Student: The target is the Ras-associating domain of mouse Ral guanine nucleotide dissociation stimulator-like 2: DCRIIRVQMELGEDGSVYKSILVTSQDKAPSVISRVLKKNNRDSAVASEFELVQLLPGDRELTIPHSANVFYAMDGASHDFLLRQRRR

The starting design is a 66-residue minibinder: SNYNMSIKELEDYLENQIADLKDLLEEIDRYAKESEDTSEFDRLMKEVRIQIRILVRQLMRVRKQQ

Predicted structure:
Amino acid sequence: DCRIIRVQMELGEDGSVYKSILVTSQDKAPSVISRVLKKNNRDSAVASEFELVQLLPGDRELTIPHSANVFYAMDGASHDFLLRQRRR
Amino acid sequence: SNYNMSIKELEDYLENQIADLKDLLEEIDRYAKESEDTSEFDRLMKEVRIQIRILVRQLMRVRKQQ
């Protein structure tokens, strides 16, 4: 099982920039985050500083825990995601 | 500014979209080569190739506008 998702970095000054990512049933959140960072020419070693957030209808958000398998944790209503820095 | 995309900005956007999808296509192909059942990956690659073709056509139209 696999899906294509679209991930936009929150720090993008042009809000239309996103990267397409293949998510398989074996992908956990850190793996996906690292690939998004690499595609955006960012240091993938800092993946732990970021969180992957699914954007849902009605301006709702679902934060994907780092221990979670993205394919199974994501909601089927959307394939749009945001990568943003974790808040402390 | 917040005005509509200029022709140059639209051209850059389309080029970036095409590059993104070409990179994705290579990623899917790598997964398919390591899998025993490639049917789902083959379907996805076909869909991505169609989208690339559409975007290339749009880019060519934009480039002809000036």

How does it sit?

Tutor: The structures and binding changes here are all computed, not measured in a lab. The binder's first helix lies along a target strand. Its D20 hydrogen-bonds to target S20, while its L24, E27, I28 and Y31 gather around target L22. E27 also forms salt bridges with target R35 and K39. From the second helix, E40 and F41 touch target C2.

Student: What is expected from D to E at binder position 23, E to A at 34 and Q to E at 51?

Tutor: Predicted binding is comparable to the start, which stays. Position 23 still grazes target K39, and 34 makes no lasting contact. E51 gains a salt bridge to target R6 without evident benefit.

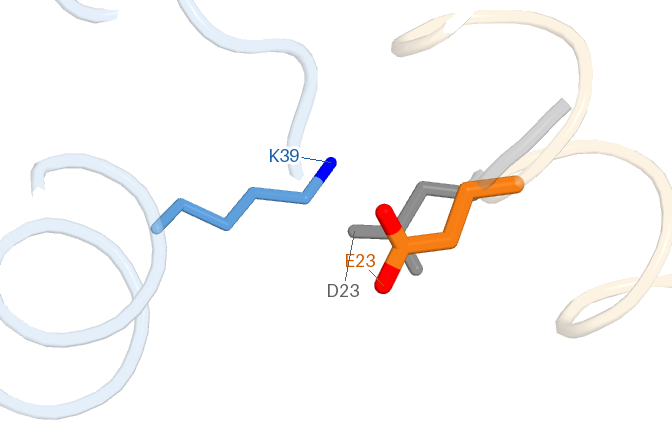
D to E at position 23 near target K39, with the old side chain gray, the new orange and the target blue. Only one of the repeated predictions is pictured each time, with dashes for its possible hydrogen bonds; the text counts only contacts that most of the models share.

Student: Do N to A at position 16, I to P at 28 and E to T at 40 help or hurt?

Tutor: They are expected to maintain binding, and are not kept. Position 16 stays off the interface, and P28 loses target L22. T40 removes a negative charge near target D1, perhaps compensating.

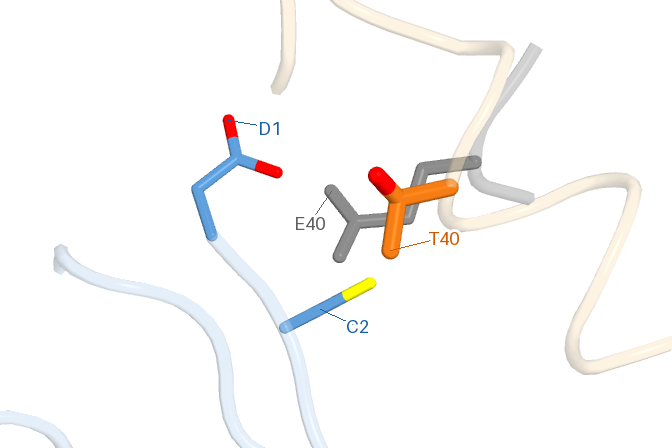
E to T at position 40, beside target D1 and C2.

Student: How would E to F at position 27, E to Y at 40 and F to N at 41 change the interaction?

Tutor: They would weaken it, by prediction. F27 cannot form the salt bridges, and N41 only brushes target C2, though Y40 still holds it. Binder L24 also loses target L22. No single substitution can be blamed.

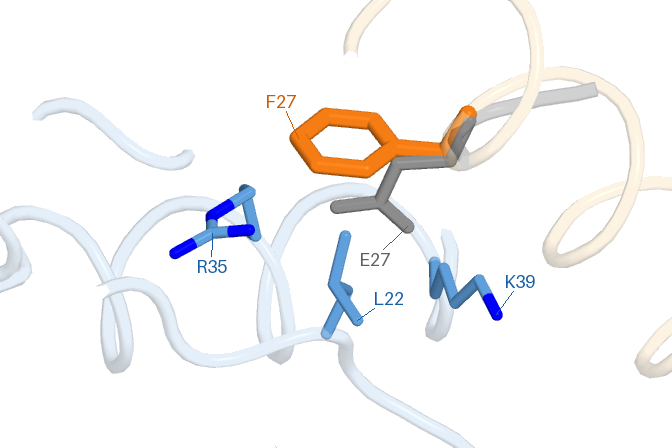
E to F at position 27, with target L22, R35 and K39.

Student: What about Q to E at position 51 alone?

Tutor: Expected binding is comparable, so the start remains. Neither residue contacts the target steadily, suggesting the earlier bridge to target R6 is unreliable.

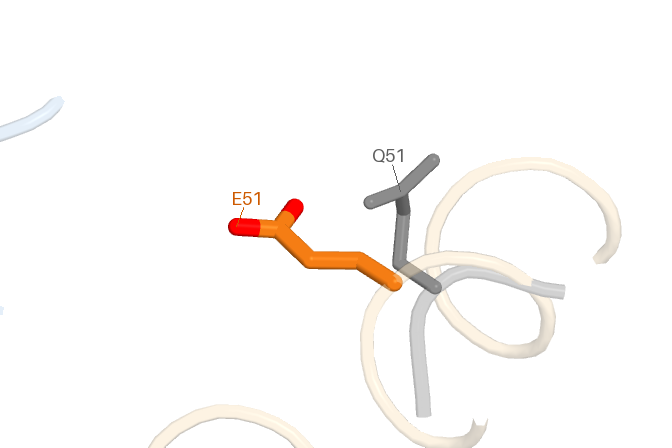
Q to E at position 51, with no target residue close enough to draw.

Student: And N to F at position 2, Q to R at 17 and D to N at 20?

Tutor: They greatly impair predicted binding. Disturbing D20's hydrogen bonds to target S20 may contribute, but this candidate cannot be placed reliably, so there are no new contacts to interpret.

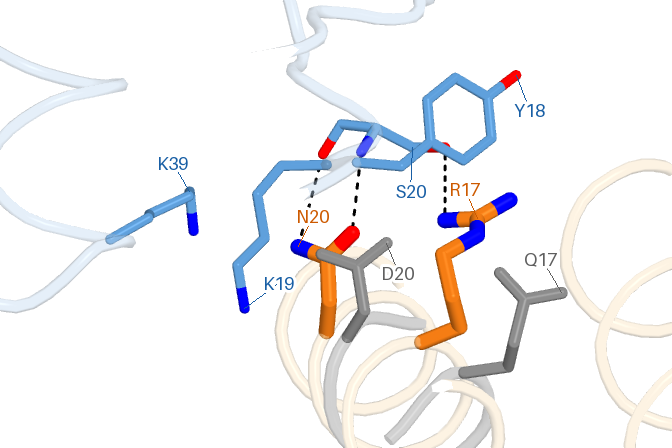
D to N at position 20 and Q to R at 17, near target Y18, K19 and S20.

Student: What would E to G at position 27 do?

Tutor: It isn't expected to change binding, and is dropped. Glycine loses both salt bridges, but binder Y31 now hydrogen-bonds to target R35, and binder D20 and D23 reach target K39, possibly making up the difference.

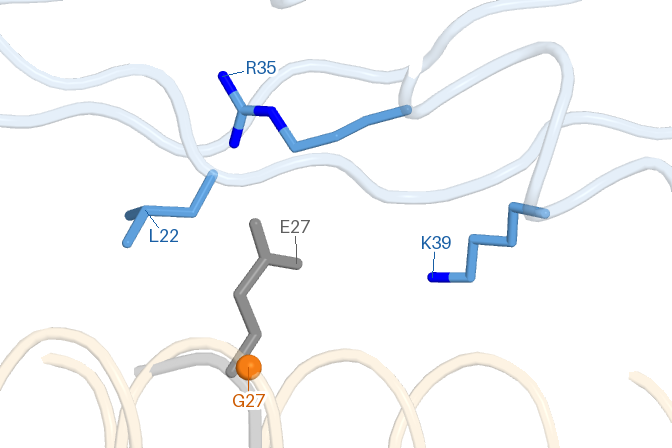
E to G at position 27, with target L22, R35 and K39.

Student: How do Q to R at position 17, I to L at 28 and F to P at 41 compare?

Tutor: Predicted binding is improved, making this the best design so far. R17 skims target Y18 and S20, L28 keeps target L22, and P41 touches target C2 less than phenylalanine does. Binder Y31 gains contact with target C2 and a hydrogen bond to target D1's backbone. Perhaps the smaller proline makes room, but the three substitutions arrive together.

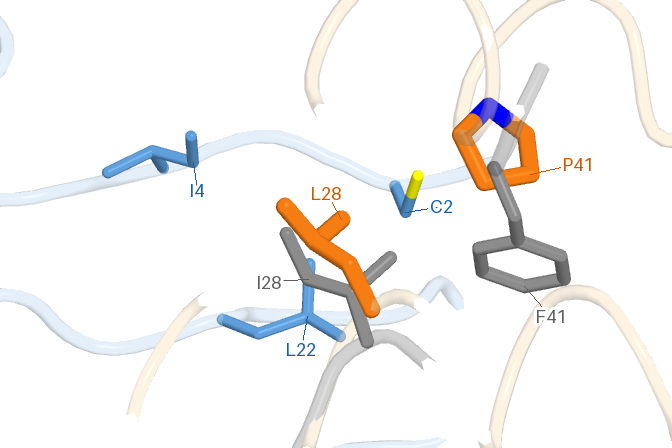
I to L at position 28 and F to P at 41, with target C2, I4 and L22.

Student: Building on that, does L to F at position 28 help or hurt?

Tutor: It maintains predicted binding, so leucine stays. The ring reaches target I4 as well as L22, but binder Y31 and E40 lose hydrogen bonds to the target backbone, plausibly an even trade.

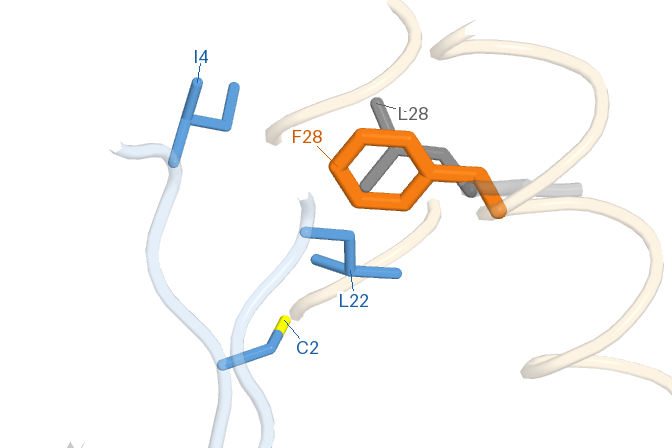
L to F at position 28, with target C2, I4 and L22.

Student: How would L to I at position 24 and E to I at 40 affect things?

Tutor: Little change is predicted, and neither is kept. I24 holds the same patch and adds target I21. I40 removes the like charge near target D1 but gives up target C2.

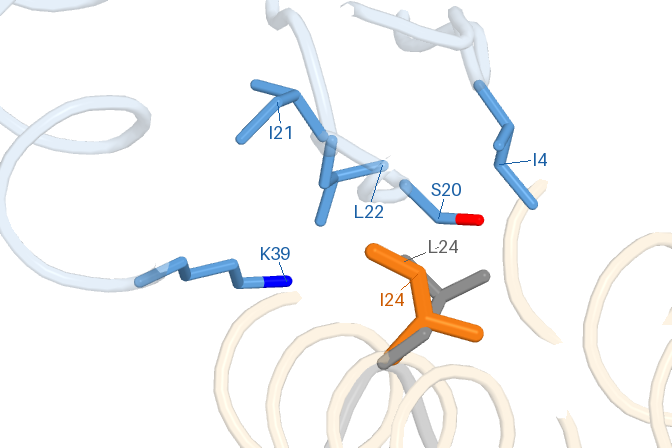
L to I at position 24, with target I4, S20, I21 and L22.

Student: What is expected from P to Y at position 41?

Tutor: Predicted binding is far weaker than for the best design so far. Y41 rests against target C2, while binder Y31 loses target C2 and D1, and binder L24 loses target L22. The bulky ring may displace Y31.

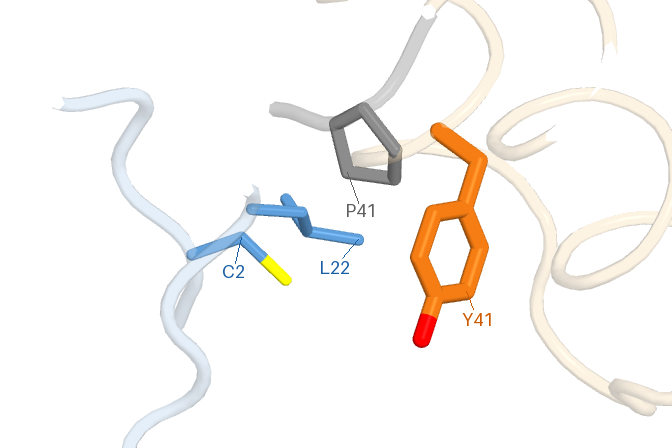
P to Y at position 41, with target C2 and L22.

Student: And R to N at position 17 with L to N at 21?

Tutor: They are expected to impair binding. Both positions lose their light touch on target S20, and binder L24 loses it too. Short polar side chains may cover this strand less well.

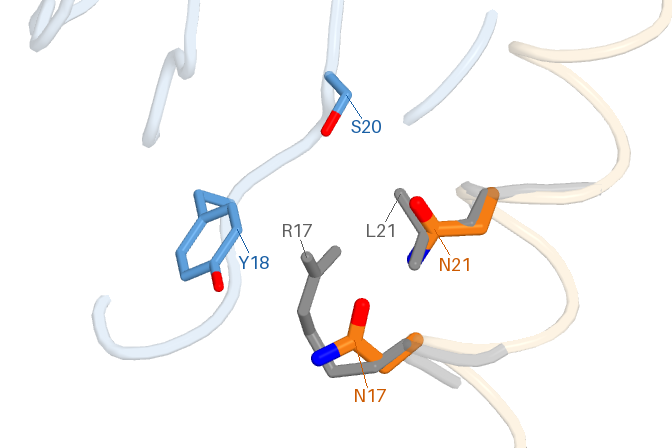
R to N at position 17 and L to N at 21, near target Y18 and S20.

Student: What would L to V at position 24 and R to A at 30 do?

Tutor: They would strengthen the modelled interaction, and both carry forward. The contacts don't explain why: V24 touches the same target I4, S20 and L22, and position 30 has no steady partner before or after.

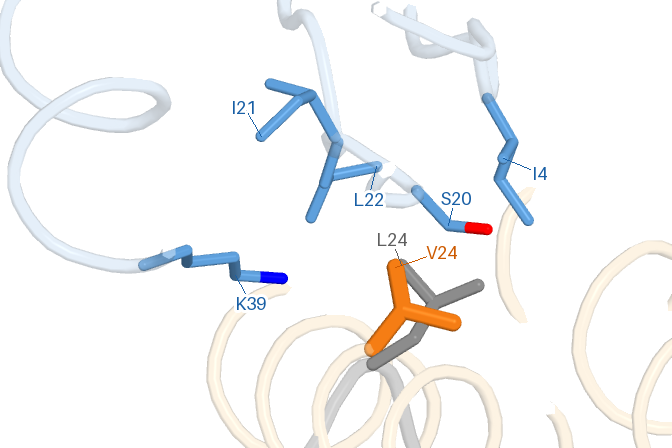
L to V at position 24, with target I4, S20 and L22.

Student: How do D to N at position 20, E to V at 40 and Q to A at 65 compare?

Tutor: Computed binding is comparable, so none is adopted. N20 keeps the hydrogen bond to target S20's backbone and loses the one to its side chain, which binder R17 picks up. V40 sheds the charge but loosens contact with target C2, and position 65 stays clear of the target.

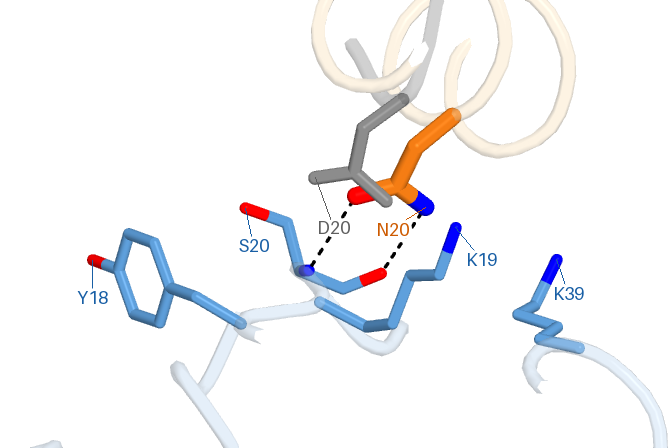
D to N at position 20, near target K19 and S20.

Student: Does D to M at position 20, with E to V at 40, help or hurt?

Tutor: It severely impairs predicted binding, leaving no trustworthy arrangement of the complex. Since V40 is tolerated in the previous candidate, suspicion falls on methionine, whose greasy side chain cannot replace the hydrogen bonds to target S20.

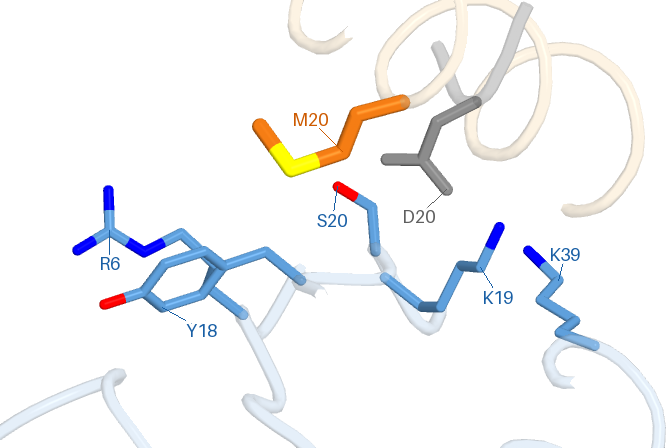
D to M at position 20, near target Y18, K19 and S20.

Student: What about R to D at position 17, D to N at 20 and E to D at 27?

Tutor: They would weaken the modelled interaction. D17 keeps target Y18, and D27 keeps target L22 and K39. N20, however, shifts from target K19 and S20 to Y18, and losing that anchor may be the cost.

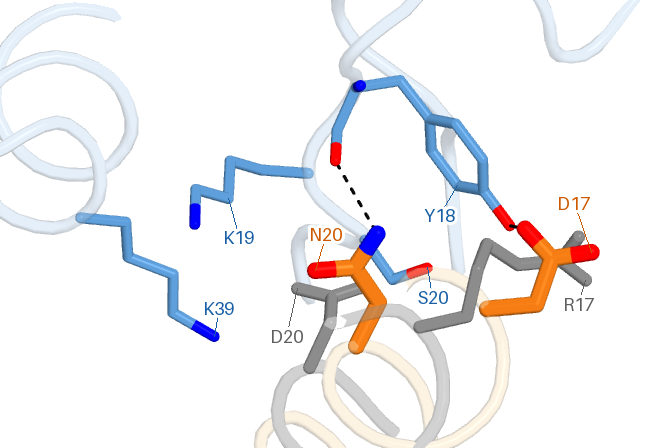
D to N at position 20 and R to D at 17, near target Y18, K19 and S20.

Student: And E to D at position 27 alone?

Tutor: Predicted binding is slightly improved, so it is kept. The shorter acid still touches target L22 and pairs with target K39, leaving the small gain unexplained. It does suggest that the previous setback involves positions 17 or 20.

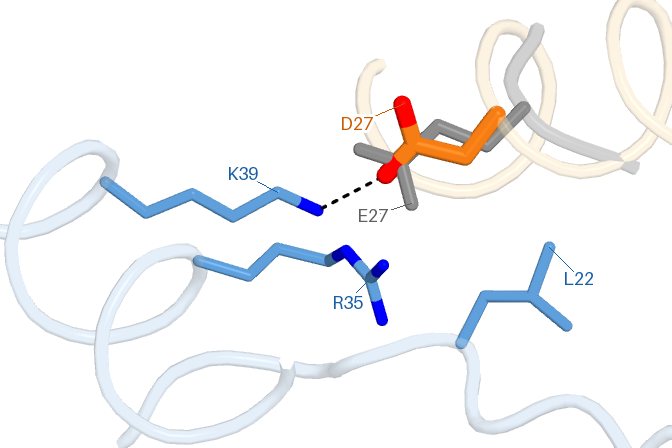
E to D at position 27, with target L22, R35 and K39.

Student: How do V to L at position 24, L to I at 28 and P to F at 41 fare?

Tutor: These returns to starting residues impair predicted binding. Positions 24 and 28 keep their partners, but 41 moves from target C2 to L22. Binder Y31 loses target D1 and C2, as it does with tyrosine at 41, again suggesting crowding by a ring.

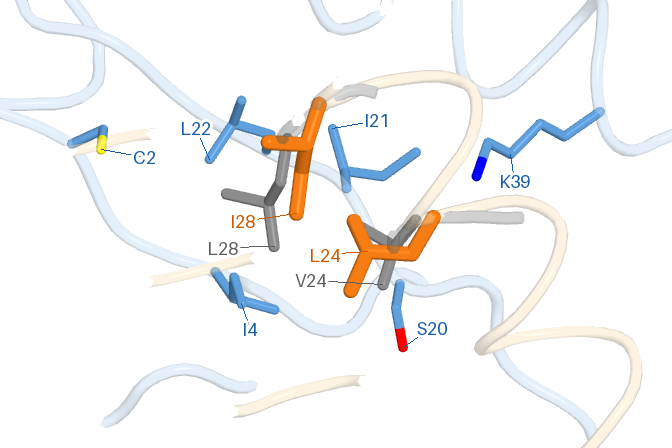
V to L at position 24 and L to I at 28, with target I4, S20 and L22.

Student: Which design is best overall?

Tutor: The one carrying R17, V24, D27, L28, A30 and P41: SNYNMSIKELEDYLENRIADLKDVLEDLDAYAKESEDTSEPDRLMKEVRIQIRILVRQLMRVRKQQ

It is predicted to bind far better than the start, with moderate confidence in its interface.

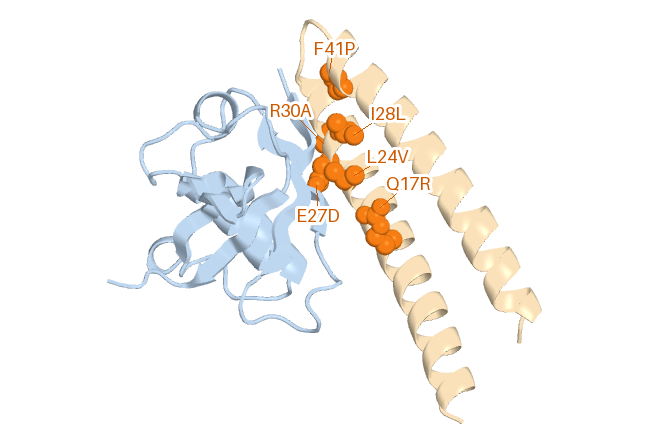
The final complex, with the target pale blue, the binder pale orange and side chains that differ from the start as orange spheres.

Student: What does this target want from a binder?

Tutor: The predictions favor a small hydrogen-bonding residue at position 20, facing target S20. Aspartate is the safest, while candidates with asparagine are inconsistent. They favor hydrophobic side chains at 24 and 28 over the target's I4 and L22 patch, with valine and leucine in the best design. Aspartates at 23 and 27 pair with target K39, though glycine's result suggests the charge at 27 is dispensable.

Tyrosine at 31 reaches target D1 and C2 in the best design, alongside a compact proline at 41, while binder L44 covers target C2 and I4. Position 40 appears tolerant. The predictions argue against aromatic rings at 41, methionine at 20, and asparagines at 17 and 21 together.